# Mutating a minibinder against a nucleotidyltransferase domain

The target is a nucleotidyltransferase domain-containing protein from Eubacteriales.

Target sequence: MEKIIEYIKQKYNPLSIILYGSYANGTNNLNSDFDALVISYDHEQFHDTSFVNDIQLDVFVYPASYFDGEFDCNNFIQIFDGKIIVDNEERGKTLQMKVLSYLQNRPQKQKQKWMQMSIGASRCLHE

Starting binder sequence: SLREAYEDLLRKAAEDLKRNKAKLDKLKREFLRARARAKRDPSLERELARAYAAFRPHLKIFQAQQKIYAIELEESKEAAEEEERRQ

Modelled complex:
Amino acid sequence: MEKIIEYIKQKYNPLSIILYGSYANGTNNLNSDFDALVISYDHEQFHDTSFVNDIQLDVFVYPASYFDGEFDCNNFIQIFDGKIIVDNEERGKTLQMKVLSYLQNRPQKQKQKWMQMSIGASRCLHE
Amino acid sequence: SLREAYEDLLRKAAEDLKRNKAKLDKLKREFLRARARAKRDPSLERELARAYAAFRPHLKIFQAQQKIYAIELEESKEAAEEEERRQ
Repeated sequence: MEKIIEYIKQKYNPLSIILYGSYANGTNNLNSDFDALVISYDHEQFHDTSFVNDIQLDVFVYPASYFDGEFDCNNFIQIFDGKIIVDNEERGKTLQMKVLSYLQNRPQKQKQKWMQMSIGASRCLHE
Repeated sequence: SLREAYEDLLRKAAEDLKRNKAKLDKLKREFLRARARAKRDPSLERELARAYAAFRPHLKIFQAQQKIYAIELEESKEAAEEEERRQ
């Protein structure tokens, strides 16, 4: 894993590296892809599928400016339980917290929370 | 009731997962088609890369959605059971 992180650091000038999938939760095996989202200071959006240190990469690179505008959090929910291993300026933490906030603010979650505050005989009332 | 909320969430999860699985299957088919075409015509390599880049993140997004709904359904079910015990 260290050689892959060095490769990413050298190639993409990362503000943040967020692991997800099997390498983030320690369930990886010899056939696992290395899944990561990389926020770069300046690299264009890119999908790196290189083979590094005998491991298949599945790495998505975004320029930091991508996240300064409007974007669809549904395209990034895979990082909700991701492990942030590099995080300059808290850019990775900020993105992960936006994803988590988005998930908590979905209409069905707000309806569930509202109904949980009701005593006993609640009605379906948010319409 | 919290039982009704749980049942609503279960229905919503099933609908969303079915829709997103269909989207994933479509993206997989488009990727496989692009791969077959690029084998015959190397000038289509950029098209193949775009199809692969569209497919791979949706696989991971679908897997995350499954995990998220599993967690939420378990929490909602536990809340409903707790309310029913207090009755």

All structures and binding effects here are computed, and only experiments could confirm them.

## 1. Y69Q and E72R

In the binder's second helix, Y69 hydrogen-bonds to target Q108, and E72 forms a salt bridge with target R106. Mutating both is predicted to destabilize the complex severely, leaving no reliable binding geometry. An arginine facing R106 could turn attraction into repulsion, though losing the tyrosine may also matter.

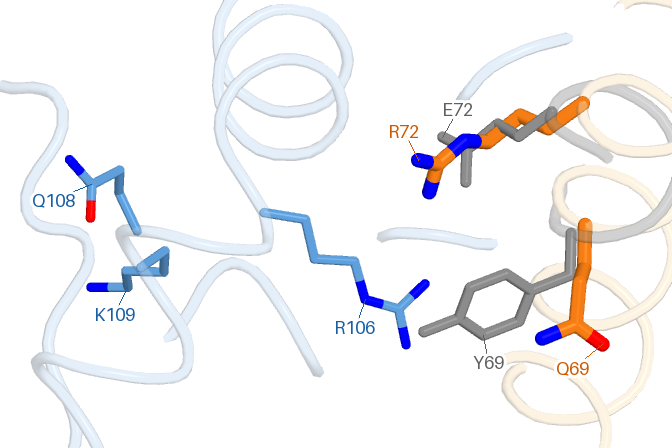
E72R and Y69Q near target R106, Q108 and K109, with old side chains gray, new ones orange and target residues blue. Throughout, dashed lines are the polar contacts of just the one model drawn; some don't hold up in repeat predictions, and the text doesn't count them.

## 2. R56Y and K60R

On the same helix, R56 pairs with target D33 and D58 and touches H47, while K60 pairs with target D35 and touches Y20. The mutant ranks far worse and cannot be placed with confidence. Tyrosine removes a charge from this acidic patch, and arginine's broader tip may fit poorly where lysine sits.

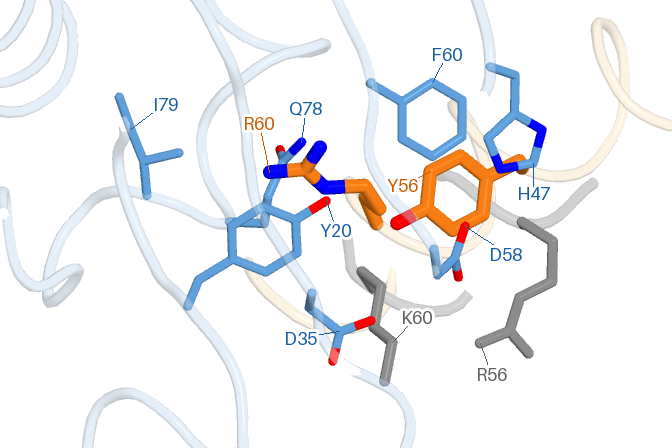
R56Y and K60R laid onto the parent's pose, near target Y20, D35, H47 and D58.

## 3. A5I and I68T

A5, in the first helix, rests against target M115, and I68, in the second, against target I77, F80 and L103. By the model, this mutant is much less likely to bind, and its position is uncertain. Small, polar threonine probably covers the hydrophobic patch poorly, while isoleucine might crowd M115.

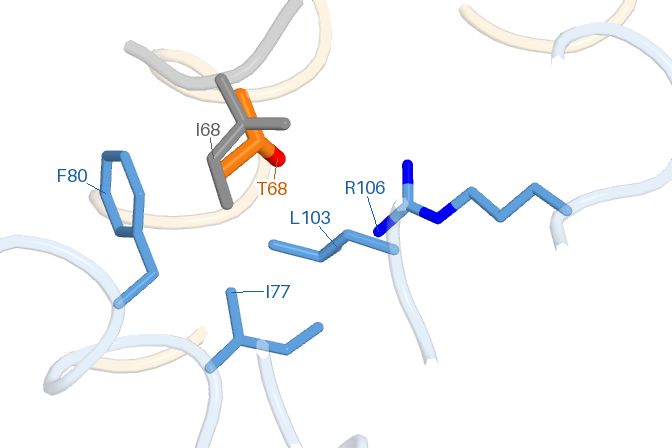
I68T beside target I77, F80, L103 and R106.

## 4. D8G

D8 makes a salt bridge from the first helix to target K111. Predicted affinity is essentially unchanged, and the parent stays. Glycine loses the bridge and only grazes target Q108, suggesting that this charge pair contributes little.

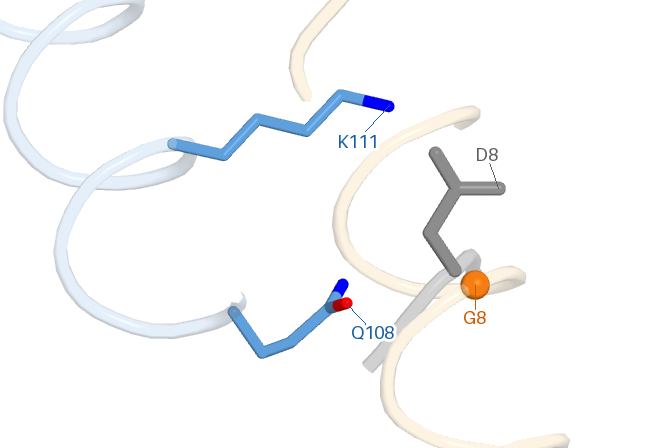
D8G near target Q108 and K111.

## 5. A64R and E72V

A64, in the second helix, nestles against target I77, Q78 and F80, and E72 pairs with target R106. Predicted affinity decreases sharply, and no dependable pose emerges. Arginine may be too large for alanine's niche, and valine cannot keep the salt bridge; either could be responsible.

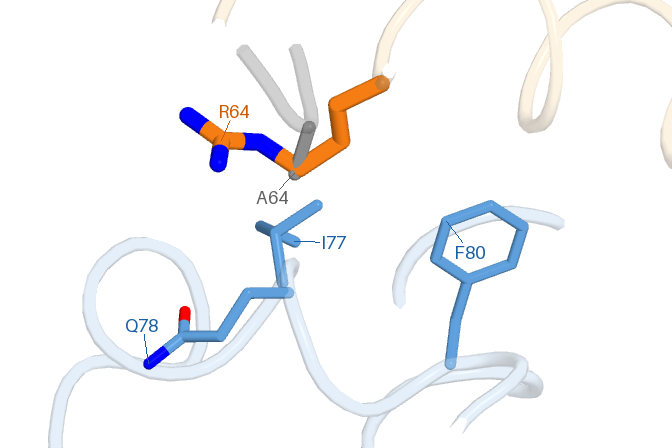
A64R beside target I77, Q78 and F80.

## 6. A64E and E75N

This mutant changes A64, next to target I77, Q78 and F80, along with E75, which only brushes target K109. It ranks far below the parent, with no trustworthy placement. Since E75 contributes so little contact, the likelier cause is a larger, charged side chain at position 64.

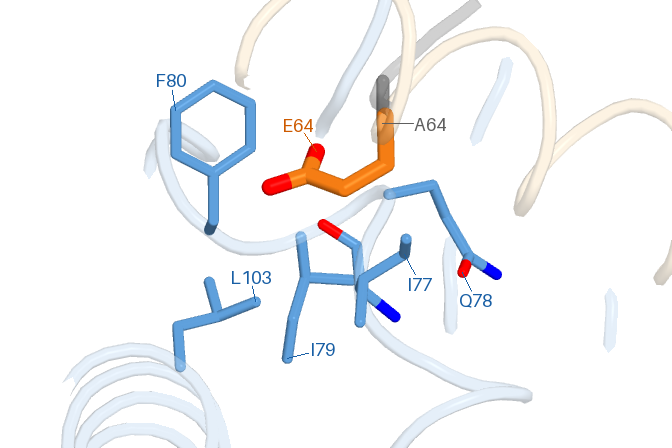
A64E laid onto the parent's pose, near target I77, Q78 and F80.

## 7. I61Q and S76M

In the second helix, I61 lies against target N75 and I77, and S76 skims target Q112. The pair is predicted to diminish binding. Q61 hydrogen-bonds to the target backbone at N74 and N75, and M76 leans on Q112. Binder Y52 trades its contact with target H47 for a hydrogen bond to D33, which binder R56 also presses against. These gains may not repay the lost hydrophobic contact with I77.

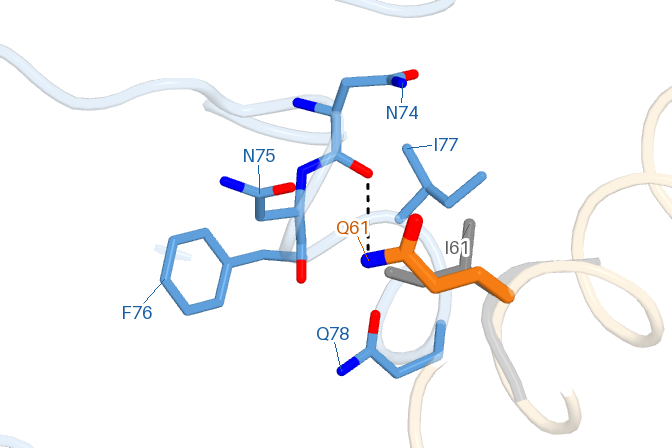
I61Q beside target N74, N75 and I77.

## 8. S1R and A64E

S1, at the binder's tip, has only a glancing contact with target M115, whereas A64 sits against target I77, Q78 and F80. The mutations are predicted to destabilize the complex greatly, and the pose is unresolved. A64E has now fared badly with different peripheral partners, strengthening the suspicion that glutamate does not fit here.

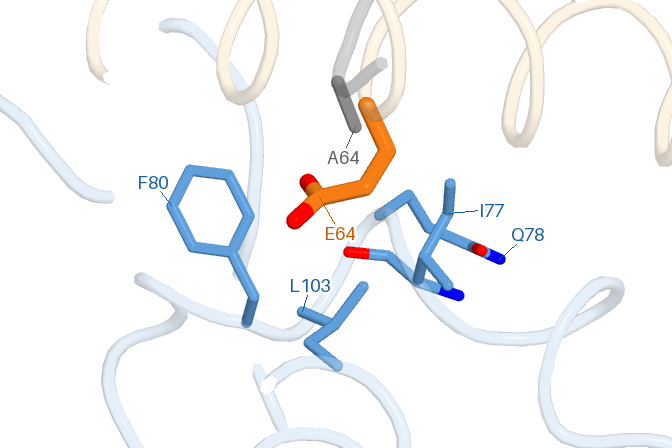
A64E laid onto the parent's pose, near target I77, Q78, F80 and L103.

## 9. I61S

Here I61, the neighbor of target N75 and I77, changes alone. The mutant is far less likely to bind, by the model, which finds no convincing arrangement. This loss belongs to position 61. As with glutamine, a polar side chain probably cannot replace isoleucine's nonpolar surface.

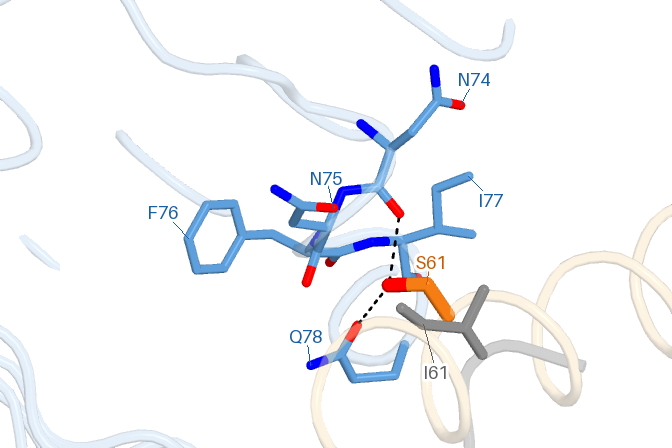
I61S near target N74, N75 and I77.

## 10. N20S and S76A

N20, in the first helix, has no lasting contact with the target, and S76 just reaches target Q112. The mutant ranks better and becomes the parent. S20 stays clear of the target and A76 still only skims Q112, but binder Q65 now meets target I77. Alanine may favor the helix, though the contacts do not clearly explain the gain.

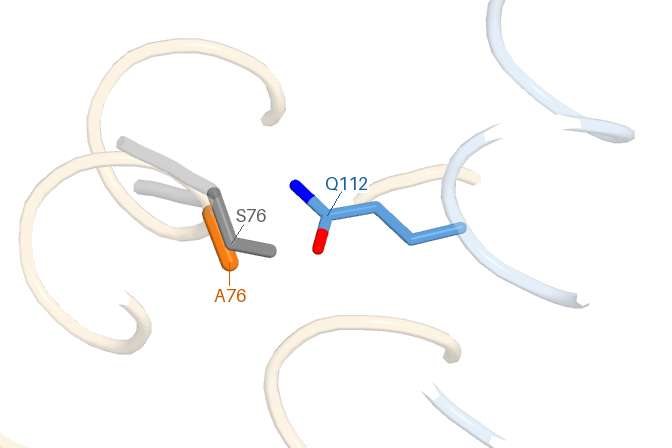
S76A near target Q112.

## 11. Y52F and Y69W

Y52, in the second helix, rests on target H47 and T49, while Y69 in this parent only grazes target R106 and Q108. Predicted affinity decreases steeply. F52 keeps the tyrosine's contacts and W69 brushes Q108, but binder L2 loses target M115 and binder D8 loses target K111. The bulkier tryptophan may displace the first helix, although the missing hydroxyl at 52 could also contribute.

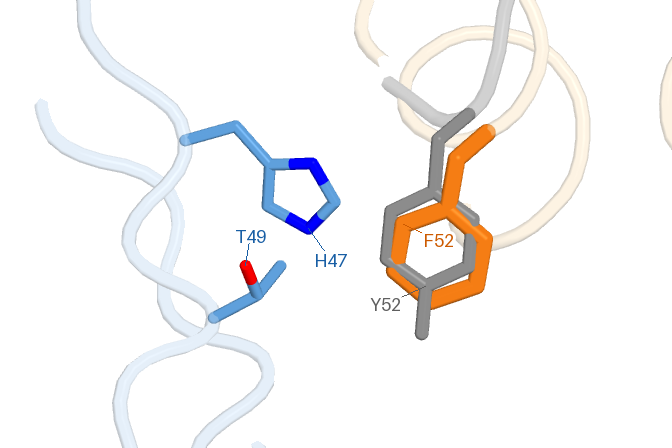
Y52F beside target H47 and T49.

## 12. L9Y and K12H

L9 and K12 both touch target Q108 from the first helix. The mutations are predicted to boost binding, and both are carried forward. Y9 spreads across target Q108, K109 and Q112, and H12 retains Q108, while binder L2 loses target M115. The tyrosine ring probably covers more of these long side chains, and removing lysine may ease repulsion from this basic stretch.

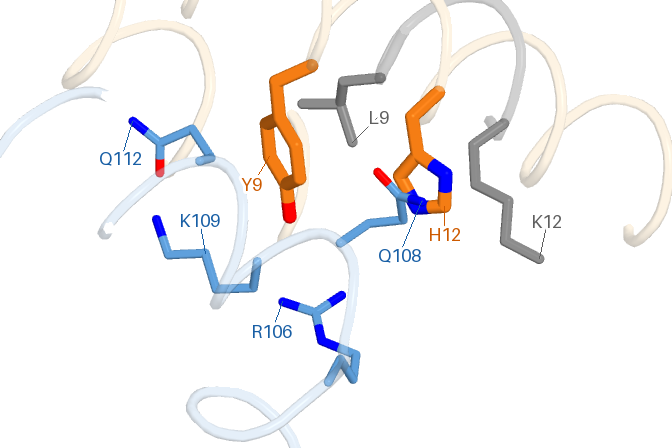
L9Y and K12H near target R106, Q108, K109 and Q112.

## 13. R56M and I61E

R56 now pairs with target D33, D35 and D58, and I61 still contacts target N75 and I77. This mutant ranks much worse, with no well-defined complex. Methionine cannot form the salt bridges, and glutamate puts a charge beside hydrophobic I77, so both changes plausibly hurt.

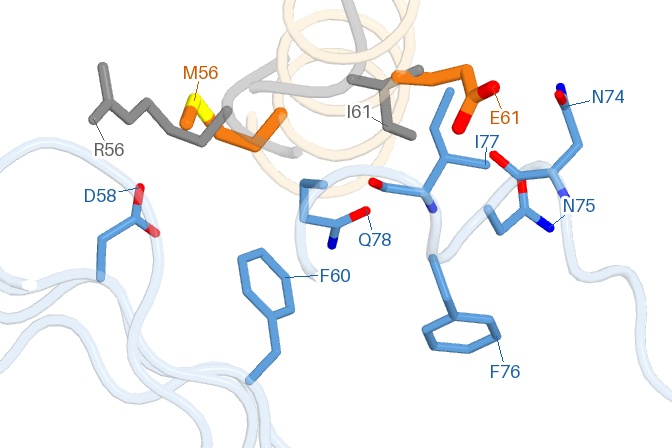
R56M and I61E laid onto the parent's pose, near target D58, F60, N75 and I77.

## 14. P57K

P57 lies within the second helix, against target F60. Lysine here is predicted to stabilize the complex, making this mutant the parent. K57 keeps F60, reaches target N75 and hydrogen-bonds to its backbone. Binder I68 and I71 also regain contact with target I77 and F80, respectively. The longer reach likely helps, as may removing a proline that interrupts helical hydrogen bonding.

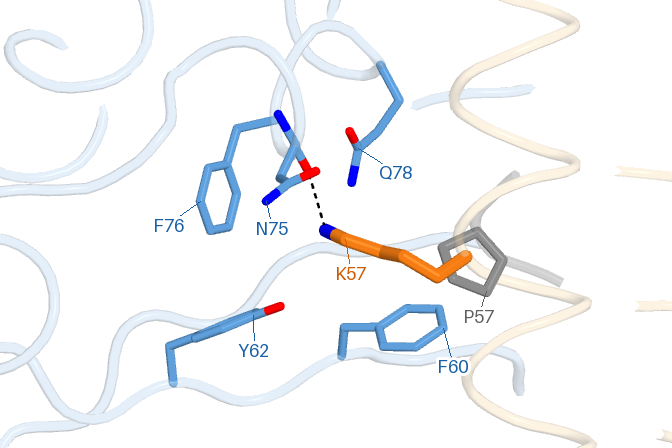
P57K near target F60, Y62 and N75.

## 15. K67L

K67, in the second helix, lies along target F80 and forms a salt bridge with target D81. The mutant ranks about level with the parent and is not adopted. L67 keeps F80 but loses the bridge, so either the charge matters little or leucine's hydrophobic contact compensates.

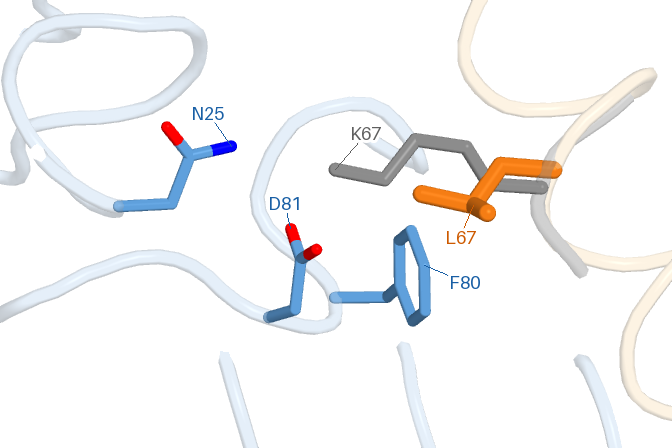
K67L beside target N25, F80 and D81.

## 16. A53I and E72P

In the second helix, A53 touches target H47, while E72 pairs with target R106 and contacts K109. The changes are predicted to diminish binding drastically, leaving the binder's placement in doubt. Proline removes the salt bridge and probably distorts the helix, and isoleucine may crowd H47.

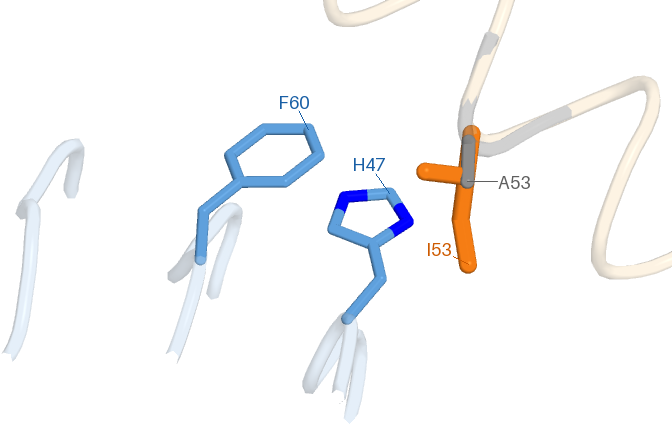
A53I laid onto the parent's pose, near target H47 and F60.

## 17. R56Y and Q87M

R56 bridges to target D33 and D58 and touches H47, and the terminal Q87 lightly contacts target R123. Predicted affinity decreases, so the parent stays. Y56 merely brushes target H47, D58 and F60, and M87 has no consistent partner. The lost salt bridges are the likelier cause, consistent with the earlier replacements of R56.

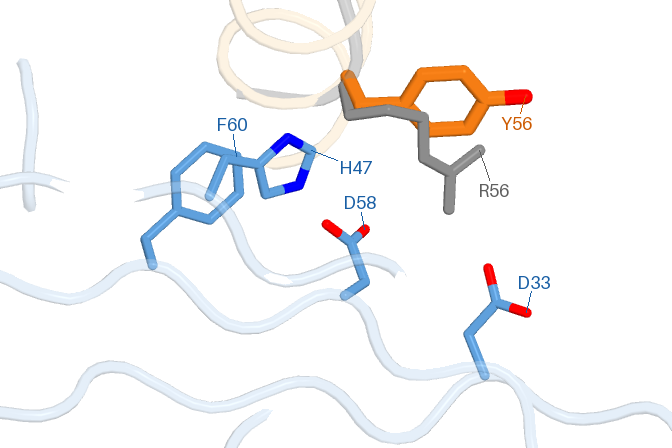
R56Y near target D33, H47, D58 and F60.

## What the target wants from a binder

The best design is mutant 14, carrying L9Y, K12H, N20S, P57K and S76A. It ranks far better than the starting binder, and its interface is predicted with confidence.

Final binder sequence: SLREAYEDYLRHAAEDLKRSKAKLDKLKREFLRARARAKRDPSLERELARAYAAFRKHLKIFQAQQKIYAIELEEAKEAAEEEERRQ

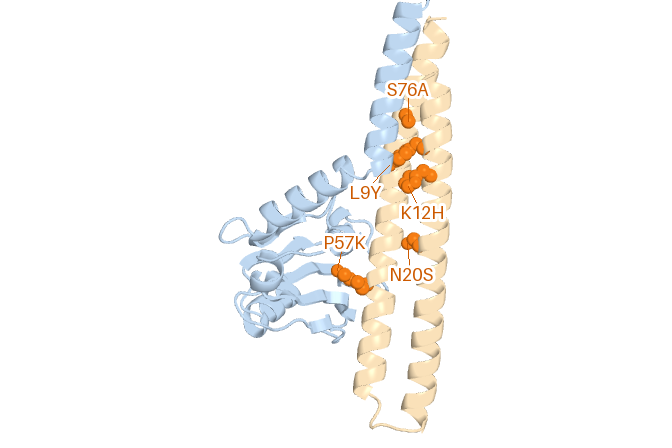
The final complex, with the target pale blue, the binder pale orange and side chains that differ from the start as orange spheres.

The predictions favor a second helix that matches the target's alternating charged and hydrophobic patches. Binder R56 and K60 supply positive charge to target D33, D35 and D58, and binder E72 supplies negative charge to target R106. Between them, nonpolar I61, A64, I68 and I71 cover the surface around target I77, F80 and L103, with position 64 apparently needing to stay small. Position 57 does better with lysine, which reaches the backbone of target N75, than with proline.

On the first helix, the model favors Y9 together with H12 against the target's Q108 region. The salt bridges made by binder D8 and K67 appear replaceable.

The predictions argue against polar residues at binder position 61, large charged ones at 64, and removing the charge at 56 or 72. Only I61S isolates such a loss; the other cautions are inferred from paired mutations.